The starting design is an antibody Fv directed at a protein from Alphaproteobacteria containing an aspartyl/asparaginyl beta-hydroxylase domain. Every structure and binding outcome here is computed, and none is measured.

Target: MDIGVPIRPLGEVDAKPLIDKVKSLDAEVWNSCDLRQKAYDVHSDTKSIVLLFARGWPNVRVEQYPGWPHLAREAVPLMADIIKKHYTDGGSIIRAMVANLVKGGTISEHYDAAPSFKYGHRIHVPLQTNDKVRFLIEGKRHIMKVGEAYEINNLKDHAVYNEGDEDRYHLVFDYVPPEVA

Starting design: VH: EVQLVQSGAEVKKPGASVKVSCKASGYTLTDEWMHWVRQAPGQGLEWIGGIDPEDGDTKYRQKFQGRVTMTADTSTSTVYMELSSLRSEDTAVYYCARQEEYYTEWSEINAINVWGQGTLVTVSS VL: DVQVTQSPSSLSASVGDRVTITCRSSQSSSEKNLPASISWYLHKPGKAPQLLIYEEKKRASGVPDRFSGSGSGTDFTLTISSLQPEDFATYYCMQSVRYPLTFGQGTKVEIK

The two are predicted to dock like this:
């Protein structure tokens, strides 16, 4: 959604249960819980554990993905608390994933303008990050802290560079409020 | 490469039915919605409806509700559109068209981006 | 239903001209908070429609960079920066905010 600013802080969240769970997962989970469609895209700088995915706009169906049994117990309360505090309740989480931008990896400049991005809120919760991660929105750097939540303006050009020596994990989810749904 | 190949032209009398096939290749049929669009002579493009081949869910434009049926056969990677109670106004070229939906952290698309070659249906009294 | 209206219905232009086509999306009271979702198609007689622009401004794969989309809210424009002989066609905008999917009436571009 175009929120009129590049990024909106949503305050502190209790991310520790999810952080601990994600760090406990082995490579088999990361290799088996990503999007099937990534087989058509040779971009290798990110991996994801997908919990929820939706397609078919304007007739959206939300599906549980293979990441759901691994992370839902920890991720769902976290997302629900953010929604309850900051948004109109009674909508739908249409996508949810834990995204890993590997050390040295990049996400090239892009913007997201599909209908579900226009009508939904894209929320990030950093789970693991470092001071050499550069998250750029309209060419300007924004710093996101572990244990805080942020809504990003994904309709603006954005890029991410992980110039650090460790992987970067974010919980990323899309919330469509009930007045849109 | 993604391709949609439709069945051949048909000539029908008013009151008959027509069933047009659309065979998909180069992707998994159940991944994406399939739409049907027509163009009557001298007219613009008109959306008829669409189908999700994964579960057979359909949406139809109201003017076709009750006359159109869309189905999918995943074993042959083929979608069908059947239009009944044909009228002369149903004379048109009928297209199938695939909606691609793909979302990652760095790449996204939502577009009806691949079209079949079209099937001429002529309804003559 | 969301309607889309194109302007002009036809135009004539010379090779090398800049051509613009506009598309306006309607909204009902139940849909007043939804921005439009617009794509643009090229259609030639005897051929399938071809996607040019999706998500208002994104150029489809293989489409020349002389084609661009612009606009926001309810008003959108397809621009051909330097018209070529192969650009003789009818152009359609389509909305995908809600079912039914709806096309504009078309704009026929004729080369002088």
């Amino acid at each position: 959604m175009d929120i009129g600013v590049p990024i909106r802080p949503l305050g502190e969240v209790d991310a520790k249960p999810l952080i601990d769970k994600v760090k406990s997962l082995d490579a088999e989970v990361w290799n088996s819980c990503d999007l099937r469609q990534k087989a058509y895209d040779v971009h290798s700088d990110t991996k994801s554990i997908v919990l929820l995915f939706a397609r078919g706009w304007p007739n959206v169906r939300v599906e549980q993905y293979p990441g759901w049994p691994h992370l839902a117990r920890e991720a769902v309360p976290l997302m629900a608390d953010i929604i309850k505090k900051h948004y109109t309740d009674g909508g739908s989480i249409i996508r949810a994933m834990v995204a890993n931008l590997v050390k040295g990896g990049t996400i090239s400049e892009h913007y997201d303008a599909a209908p579900s991005f226009k009508y939904g809120h894209r929320i990030h919760v950093p789970l693991q990050t470092n001071d050499k991660v550069r998250f750029l929105i309209e060419g300007k750097r924004h710093i996101m802290k572990v244990g805080e939540a942020y809504e990003i303006n994904n309709l603006k050009d954005h890029a991410v560079y992980n110039e650090g020596d460790e992987d970067r994990y974010h919980l990323v989810f899309d919330y469509v409020p009930p007045e849109v749904a | 490469e993604v391709q949609l190949v439709q069945s051949g032209a048909e000539v029908k009398k008013p009151g008959a039915s027509v069933k047009v096939s659309c065979k998909a290749s180069g992707y998994t049929l159940t991944d994406e919605w399939m739409h049907w669009v027509r163009q009557a002579p001298g007219q613009g493009l008109e959306w008829i409806g669409g189908i999700d081949p994964e579960d057979g869910d359909t949406k139809y434009r109201q003017k076709f509700q009750g006359r159109v049926t869309m189905t999918a056969d995943t074993s042959t990677s083929t979608v069908y559109m059947e239009l009944s109670s044909l009228r002369s106004e149903d004379t048109a070229v009928y297209y199938c068209a695939r909606q691609e939906e793909y979302y990652t952290e760095w790449s996204e698309i939502n577009a009806i981006n691949v079209w079949g070659q079209g099937t001429l249906v002529t309804v003559s009294s | 239903d969301v309607q889309v209206t194109q302007s002009p219905s036809s135009l004539s232009a010379s090779v090398g001209d800049r051509v613009t086509i506009t598309c306006r999306s309607s909204q009902s009271s139940s849909e007043k908070n939804l921005p439009a979702s617009i794509s643009w198609y090229l259609h030639k007689p005897g051929k399938a429609p071809q996607l040019l622009i999706y998500e208002e401004k994104k150029r489809a794969s293989g489409v020349p960079d002389r084609f661009s989309g612009s606009g926001s809210g309810t008003d959108f424009t397809l621009t051909i920066s330097s018209l070529q002989p192969e650009d003789f066609a009818t152009y359609y905008c389509m909305q995908s905010v809600r079912y039914p999917l709806t096309f504009g009436q078309g704009t026929k571009v004729e080369i002088k």

Numbering is sequential along each chain. Antibody residues are marked heavy or light, and all others are the target's.

The heavy CDR3 reaches across the site, laying heavy Tyr103 against target Phe53 and Phe117 and pairing heavy Glu105 with Arg168. Acidic side chains of the heavy CDR2 meet Arg55 and Arg61. The light chain touches the loop around Trp57 and the stretch from Tyr111 to Tyr119. Each mutant is made from, and compared with, the best design so far, called the template.

## Mutant 1: heavy 106, light 58

Changing heavy tryptophan 106 to leucine and light lysine 58 to valine leaves predicted binding about the same, and the template stays. The leucine keeps the contact with target Ile107 and adds His110 and His158, while the valine gives up the lysine's hydrogen bond to the Tyr111 backbone. Gain and loss may cancel.

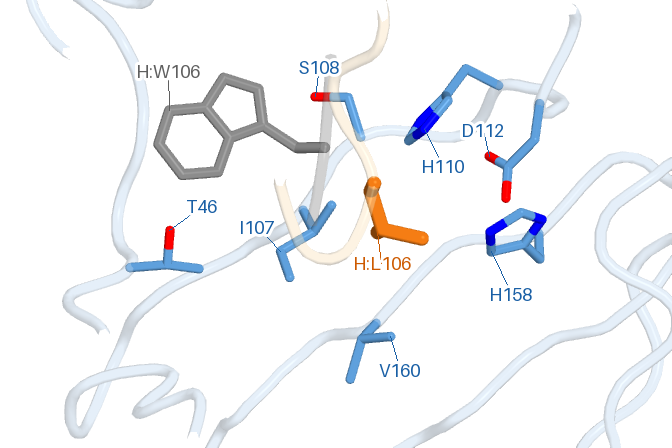
Heavy tryptophan 106 (gray) to leucine (orange), with target residues including Ile107, His110 and His158 in blue. In every panel, a dashed line is a polar contact in that particular model; the text counts only contacts that most of the models share.

## Mutant 2: heavy 105, light 98

With heavy glutamate 105 to aspartate and light arginine 98 to lysine, the antibody is predicted to bind more weakly. The shorter acid leaves target Arg168 and Ala99 for Lys38 and Thr46, suggesting that reach matters as well as charge. Light 98 only grazes Pro58 in either form, so it is the less likely cause.

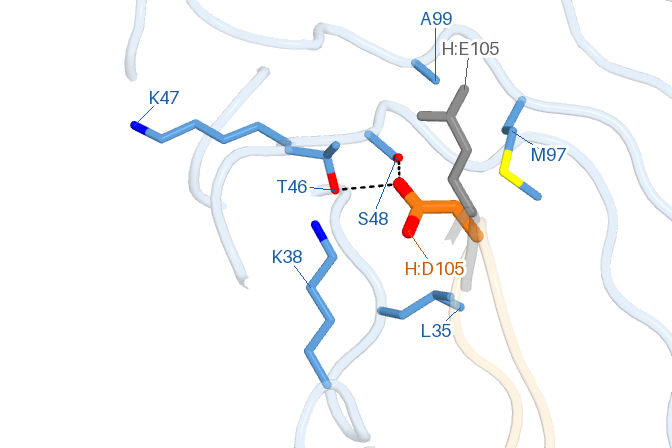
Heavy glutamate 105 to aspartate, with target Lys38, Thr46 and Ala99.

## Mutant 3: heavy 101, light 96

The combination of heavy glutamate 101 to arginine and light serine 96 to aspartate is disfavored by the calculation. The glutamate accepts hydrogen bonds from the backbone of target Gly56 and Trp57, whereas arginine loses them and brings positive charge near Arg55. Light 96 also loses its bond to Trp57, and the antibody shifts. Either change could be responsible.

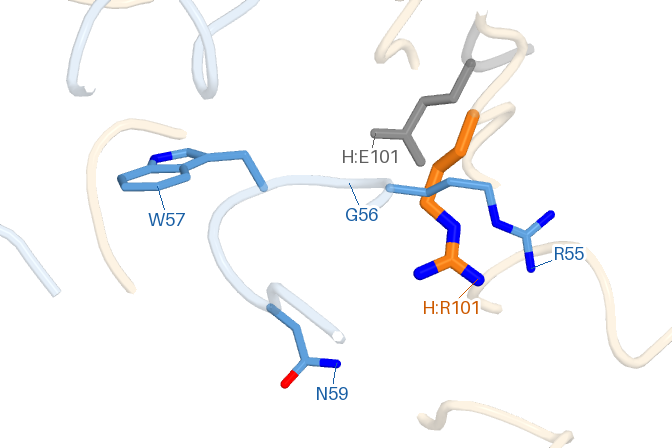
Heavy glutamate 101 to arginine, beside target Arg55, Gly56 and Trp57.

## Mutant 4: light 96

Changing light serine 96 to asparagine is predicted to stabilize the complex, and this mutant becomes the template. Both residues hydrogen-bond to target Trp57 through their own backbone, so the contacts do not explain the gain.

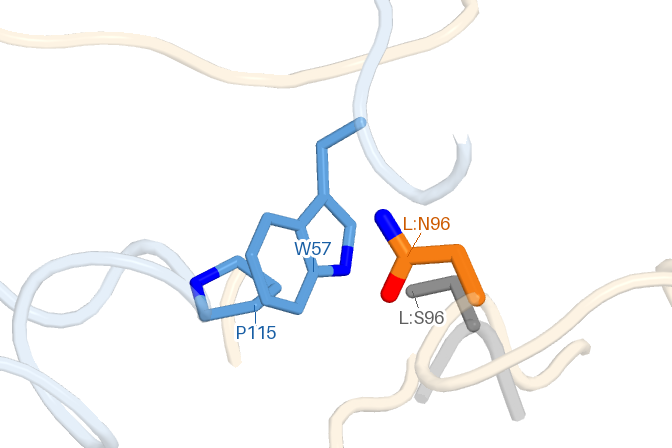
Light serine 96 to asparagine, with target Trp57 and Pro115.

## Mutant 5: heavy 52, light 55

A mutant carrying heavy aspartate 52 to tyrosine and light glutamate 55 to tyrosine is less likely to bind, by the model. Heavy 52 loses salt bridges to target Arg55 and Arg61, and light 55 its hydrogen bond to the Ala114 backbone. In a shifted pose, the rings rest against Arg61 and Pro115, apparently a poor exchange for those polar bonds.

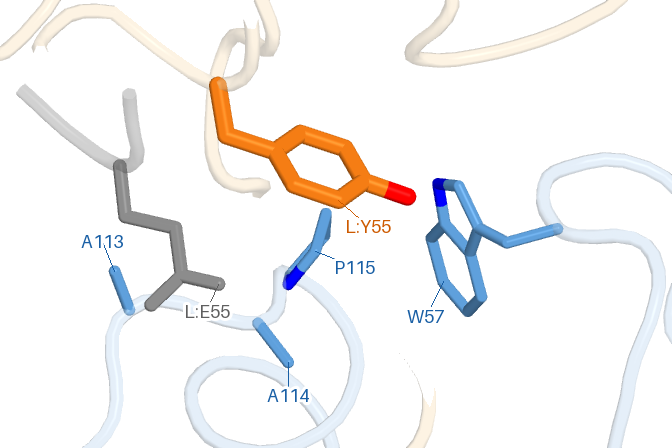
Light glutamate 55 to tyrosine, near target Ala113, Ala114 and Pro115.

## Mutant 6: light 37

Changing light serine 37 to arginine is predicted to destabilize the complex severely. The small serine sits against target Pro115. A long, charged side chain may not fit there, but the mutant has no reliable modelled placement to confirm this.

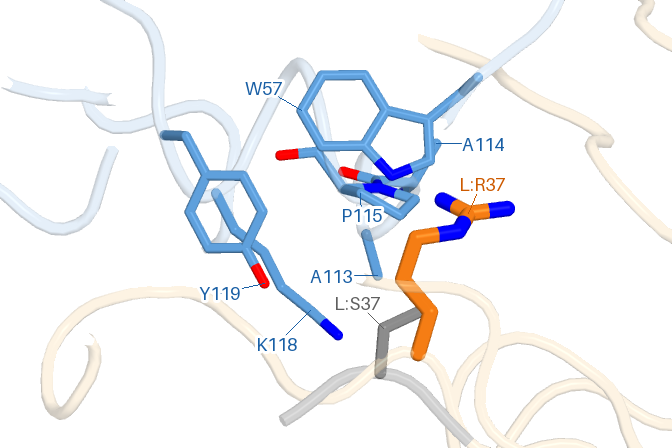
Light serine 37 to arginine, overlaid on the template's pose near target Trp57, Pro115 and Lys118.

## Mutant 7: heavy 101

With heavy glutamate 101 changed to serine, the antibody is predicted to bind more weakly. Serine makes neither hydrogen bond to the backbone of target Gly56 and Trp57, and the pose moves. Since no positive charge is introduced, losing the glutamate appears costly in itself.

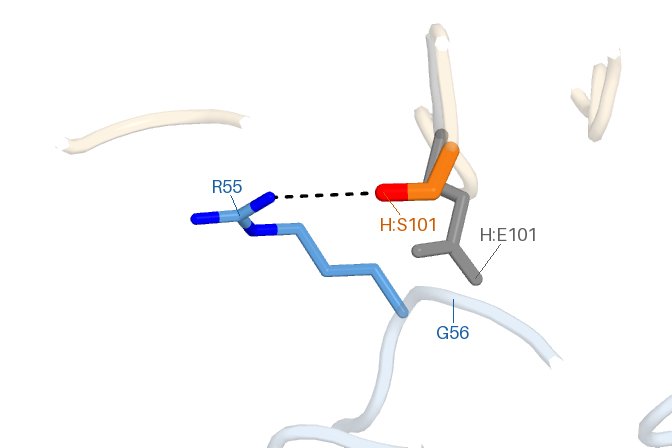
Heavy glutamate 101 to serine, with the template overlaid on the new pose beside target Arg55 and Gly56.

## Mutant 8: light 55 and 99

Together, light glutamate 55 to valine and light tyrosine 99 to lysine are strongly disfavored by the calculation. Valine cannot reproduce the side-chain hydrogen bond to target Ala114, and lysine lacks the ring that covers Pro58 and Asn59. Both losses plausibly matter, though the mutant's position is too uncertain to assign contacts.

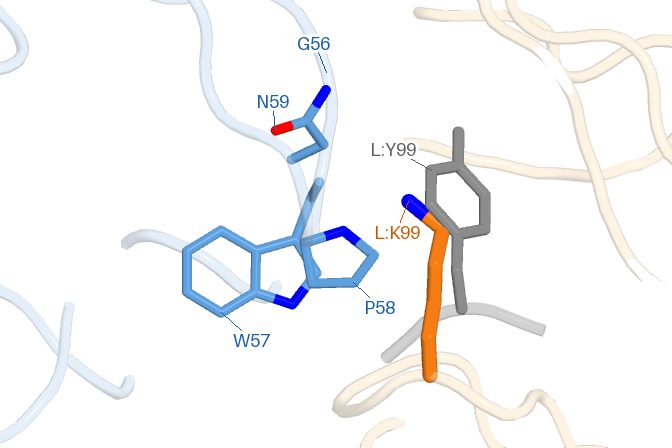
Light tyrosine 99 to lysine, with target Trp57, Pro58 and Asn59.

## Mutant 9: light 32

Changing light lysine 32 to histidine makes little difference to predicted binding and is not carried forward. The lysine lies against target Glu179, while histidine finds no lasting partner, so that contact seems dispensable.

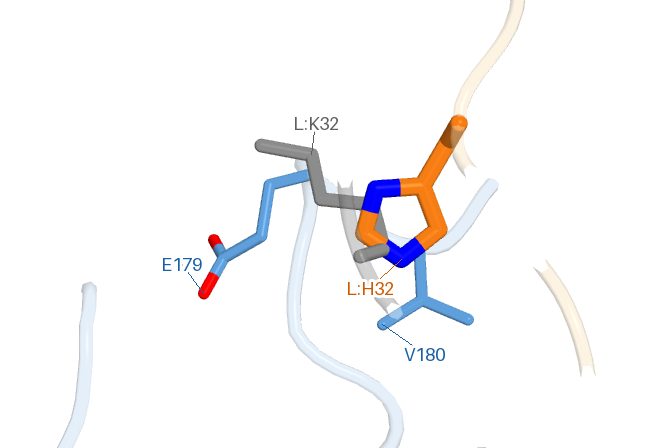
Light lysine 32 to histidine, with the template overlaid on the new pose near target Glu179 and Val180.

## Mutant 10: heavy 59 and 108

The mutant with heavy lysine 59 to histidine and heavy glutamate 108 to aspartate is predicted to bind more tightly and becomes the template. Histidine stays against target Asn59 and adds a hydrogen bond to it. Aspartate bonds to the backbone of both Ala113 and Ala114, where glutamate engages only Ala113. The shorter acid seems to fit this loop better, although both lie near the like-charged Asp112. This pairing cannot divide the credit between the changes.

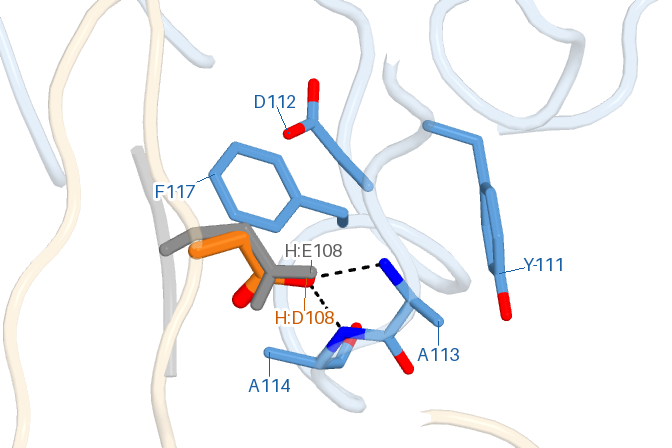
Heavy glutamate 108 to aspartate, with target Asp112, Ala113, Ala114 and Phe117.

## Mutant 11: heavy 54, light 34

Combining heavy glutamate 54 to lysine with light leucine 34 to glutamate is favored by the calculation, and both enter the template. Heavy 54, only loosely engaged beforehand, now forms a salt bridge with target Glu63, which probably outweighs its closeness to Arg55. Light 34 merely brushes Tyr119 before and after, though its contribution is not isolated.

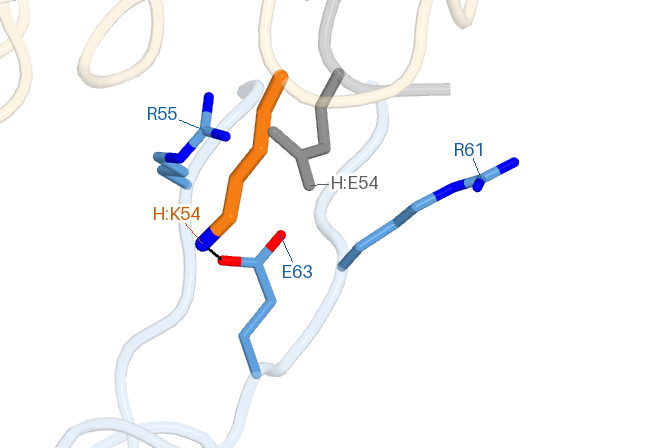
Heavy glutamate 54 to lysine, among target Arg55, Arg61 and Glu63.

## Mutant 12: light 55 and 57

With light glutamate 55 to leucine and light lysine 57 to glycine, the antibody is far less likely to bind, by the model. No dependable pose emerges. Leucine removes the carboxylate that bonds to the target Ala114 backbone, a likely cost. The lysine hardly meets Tyr111, but glycine could loosen the antibody's own loop.

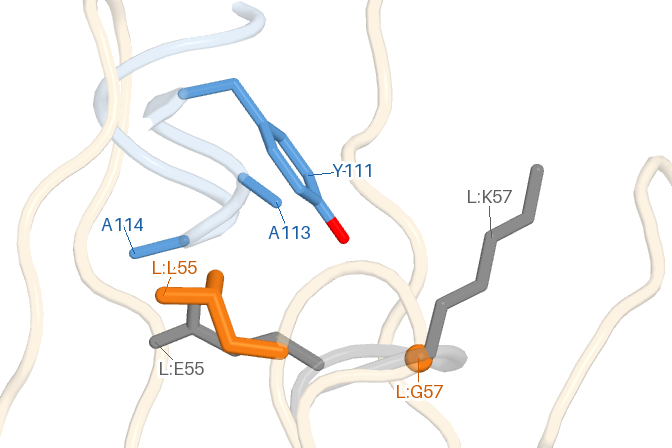
Light glutamate 55 to leucine and light lysine 57 to glycine, overlaid on the template's pose by target Tyr111, Ala113 and Ala114.

## Mutant 13: heavy 108

Returning heavy aspartate 108 to glutamate is predicted to destabilize the complex. The hydrogen bond to the target Ala114 backbone disappears, while that to Ala113 remains. This single change isolates a preference for aspartate, probably because its length positions the carboxylate for both bonds.

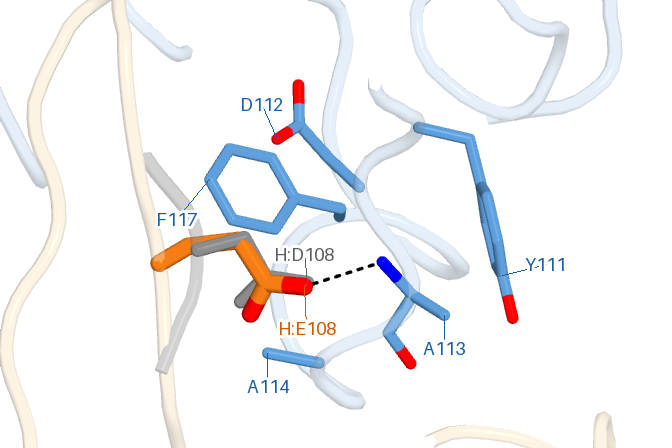
Heavy aspartate 108 to glutamate, beside target Asp112, Ala113 and Ala114.

## Mutant 14: heavy 100, light 58

After changing heavy glutamate 100 to aspartate and light lysine 58 to methionine, the antibody is predicted to bind much more weakly. The shorter acid loses the salt bridge to target Arg36. Methionine trades the bond to the Tyr111 backbone for contact with Ala113, and light Glu55 loses its bond to Ala114. Because mutant 1 tolerates valine at light 58, the missing Tyr111 bond alone is unlikely to explain the drop.

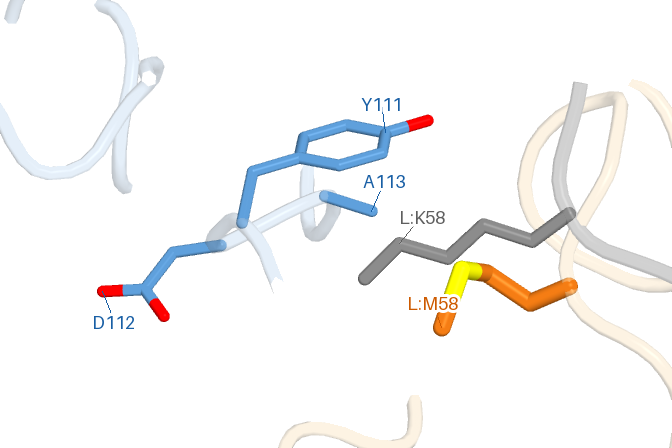
Light lysine 58 to methionine, with target Tyr111, Asp112 and Ala113.

## The resulting design

Mutant 11 is the best overall and is predicted to bind far more tightly than the start. It carries light serine 96 to asparagine, heavy lysine 59 to histidine, heavy glutamate 108 to aspartate, heavy glutamate 54 to lysine and light leucine 34 to glutamate.

Final design: VH: EVQLVQSGAEVKKPGASVKVSCKASGYTLTDEWMHWVRQAPGQGLEWIGGIDPKDGDTHYRQKFQGRVTMTADTSTSTVYMELSSLRSEDTAVYYCARQEEYYTEWSDINAINVWGQGTLVTVSS VL: DVQVTQSPSSLSASVGDRVTITCRSSQSSSEKNEPASISWYLHKPGKAPQLLIYEEKKRASGVPDRFSGSGSGTDFTLTISSLQPEDFATYYCMQNVRYPLTFGQGTKVEIK

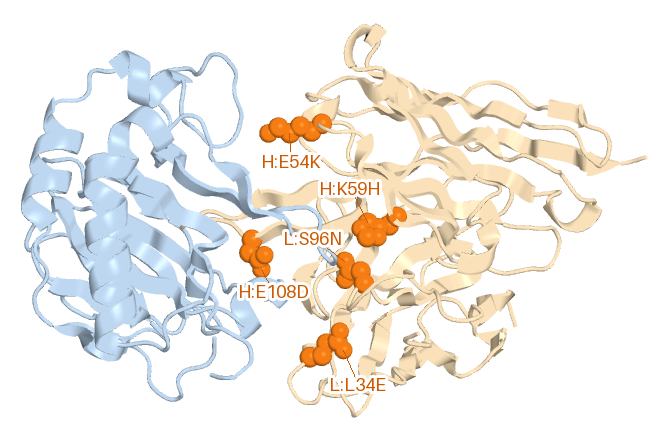
The whole final complex, with the target pale blue, the antibody pale orange and side chains that differ from the start as orange spheres.

## What this target wants

The predictions favor carboxylates that meet the target's loop backbones at the proper distance: glutamate at heavy 101 for Gly56 and Trp57, aspartate at heavy 108 for Ala113 and Ala114, and probably glutamate at light 55 for Ala114. They also favor asparagine over serine at light 96, for reasons the contacts leave open.

On the less direct evidence of paired changes, they favor matching charges residue by residue: heavy Asp52 with Arg55, heavy Lys54 with Glu63, heavy Glu100 with Arg36 and heavy Glu105 with Arg168. Rings complete the modelled interface, with heavy His59 bonding to Asn59, light Tyr99 covering Pro58, and the unvaried heavy Tyr103 lying against Phe53 and Phe117.

The calculations argue against arginine in place of the small serine at light 37 and against removing the acid at heavy 101. More tentatively, they disfavor hydrophobic or aromatic replacements at light 55 and shorter acids at heavy 100 and 105.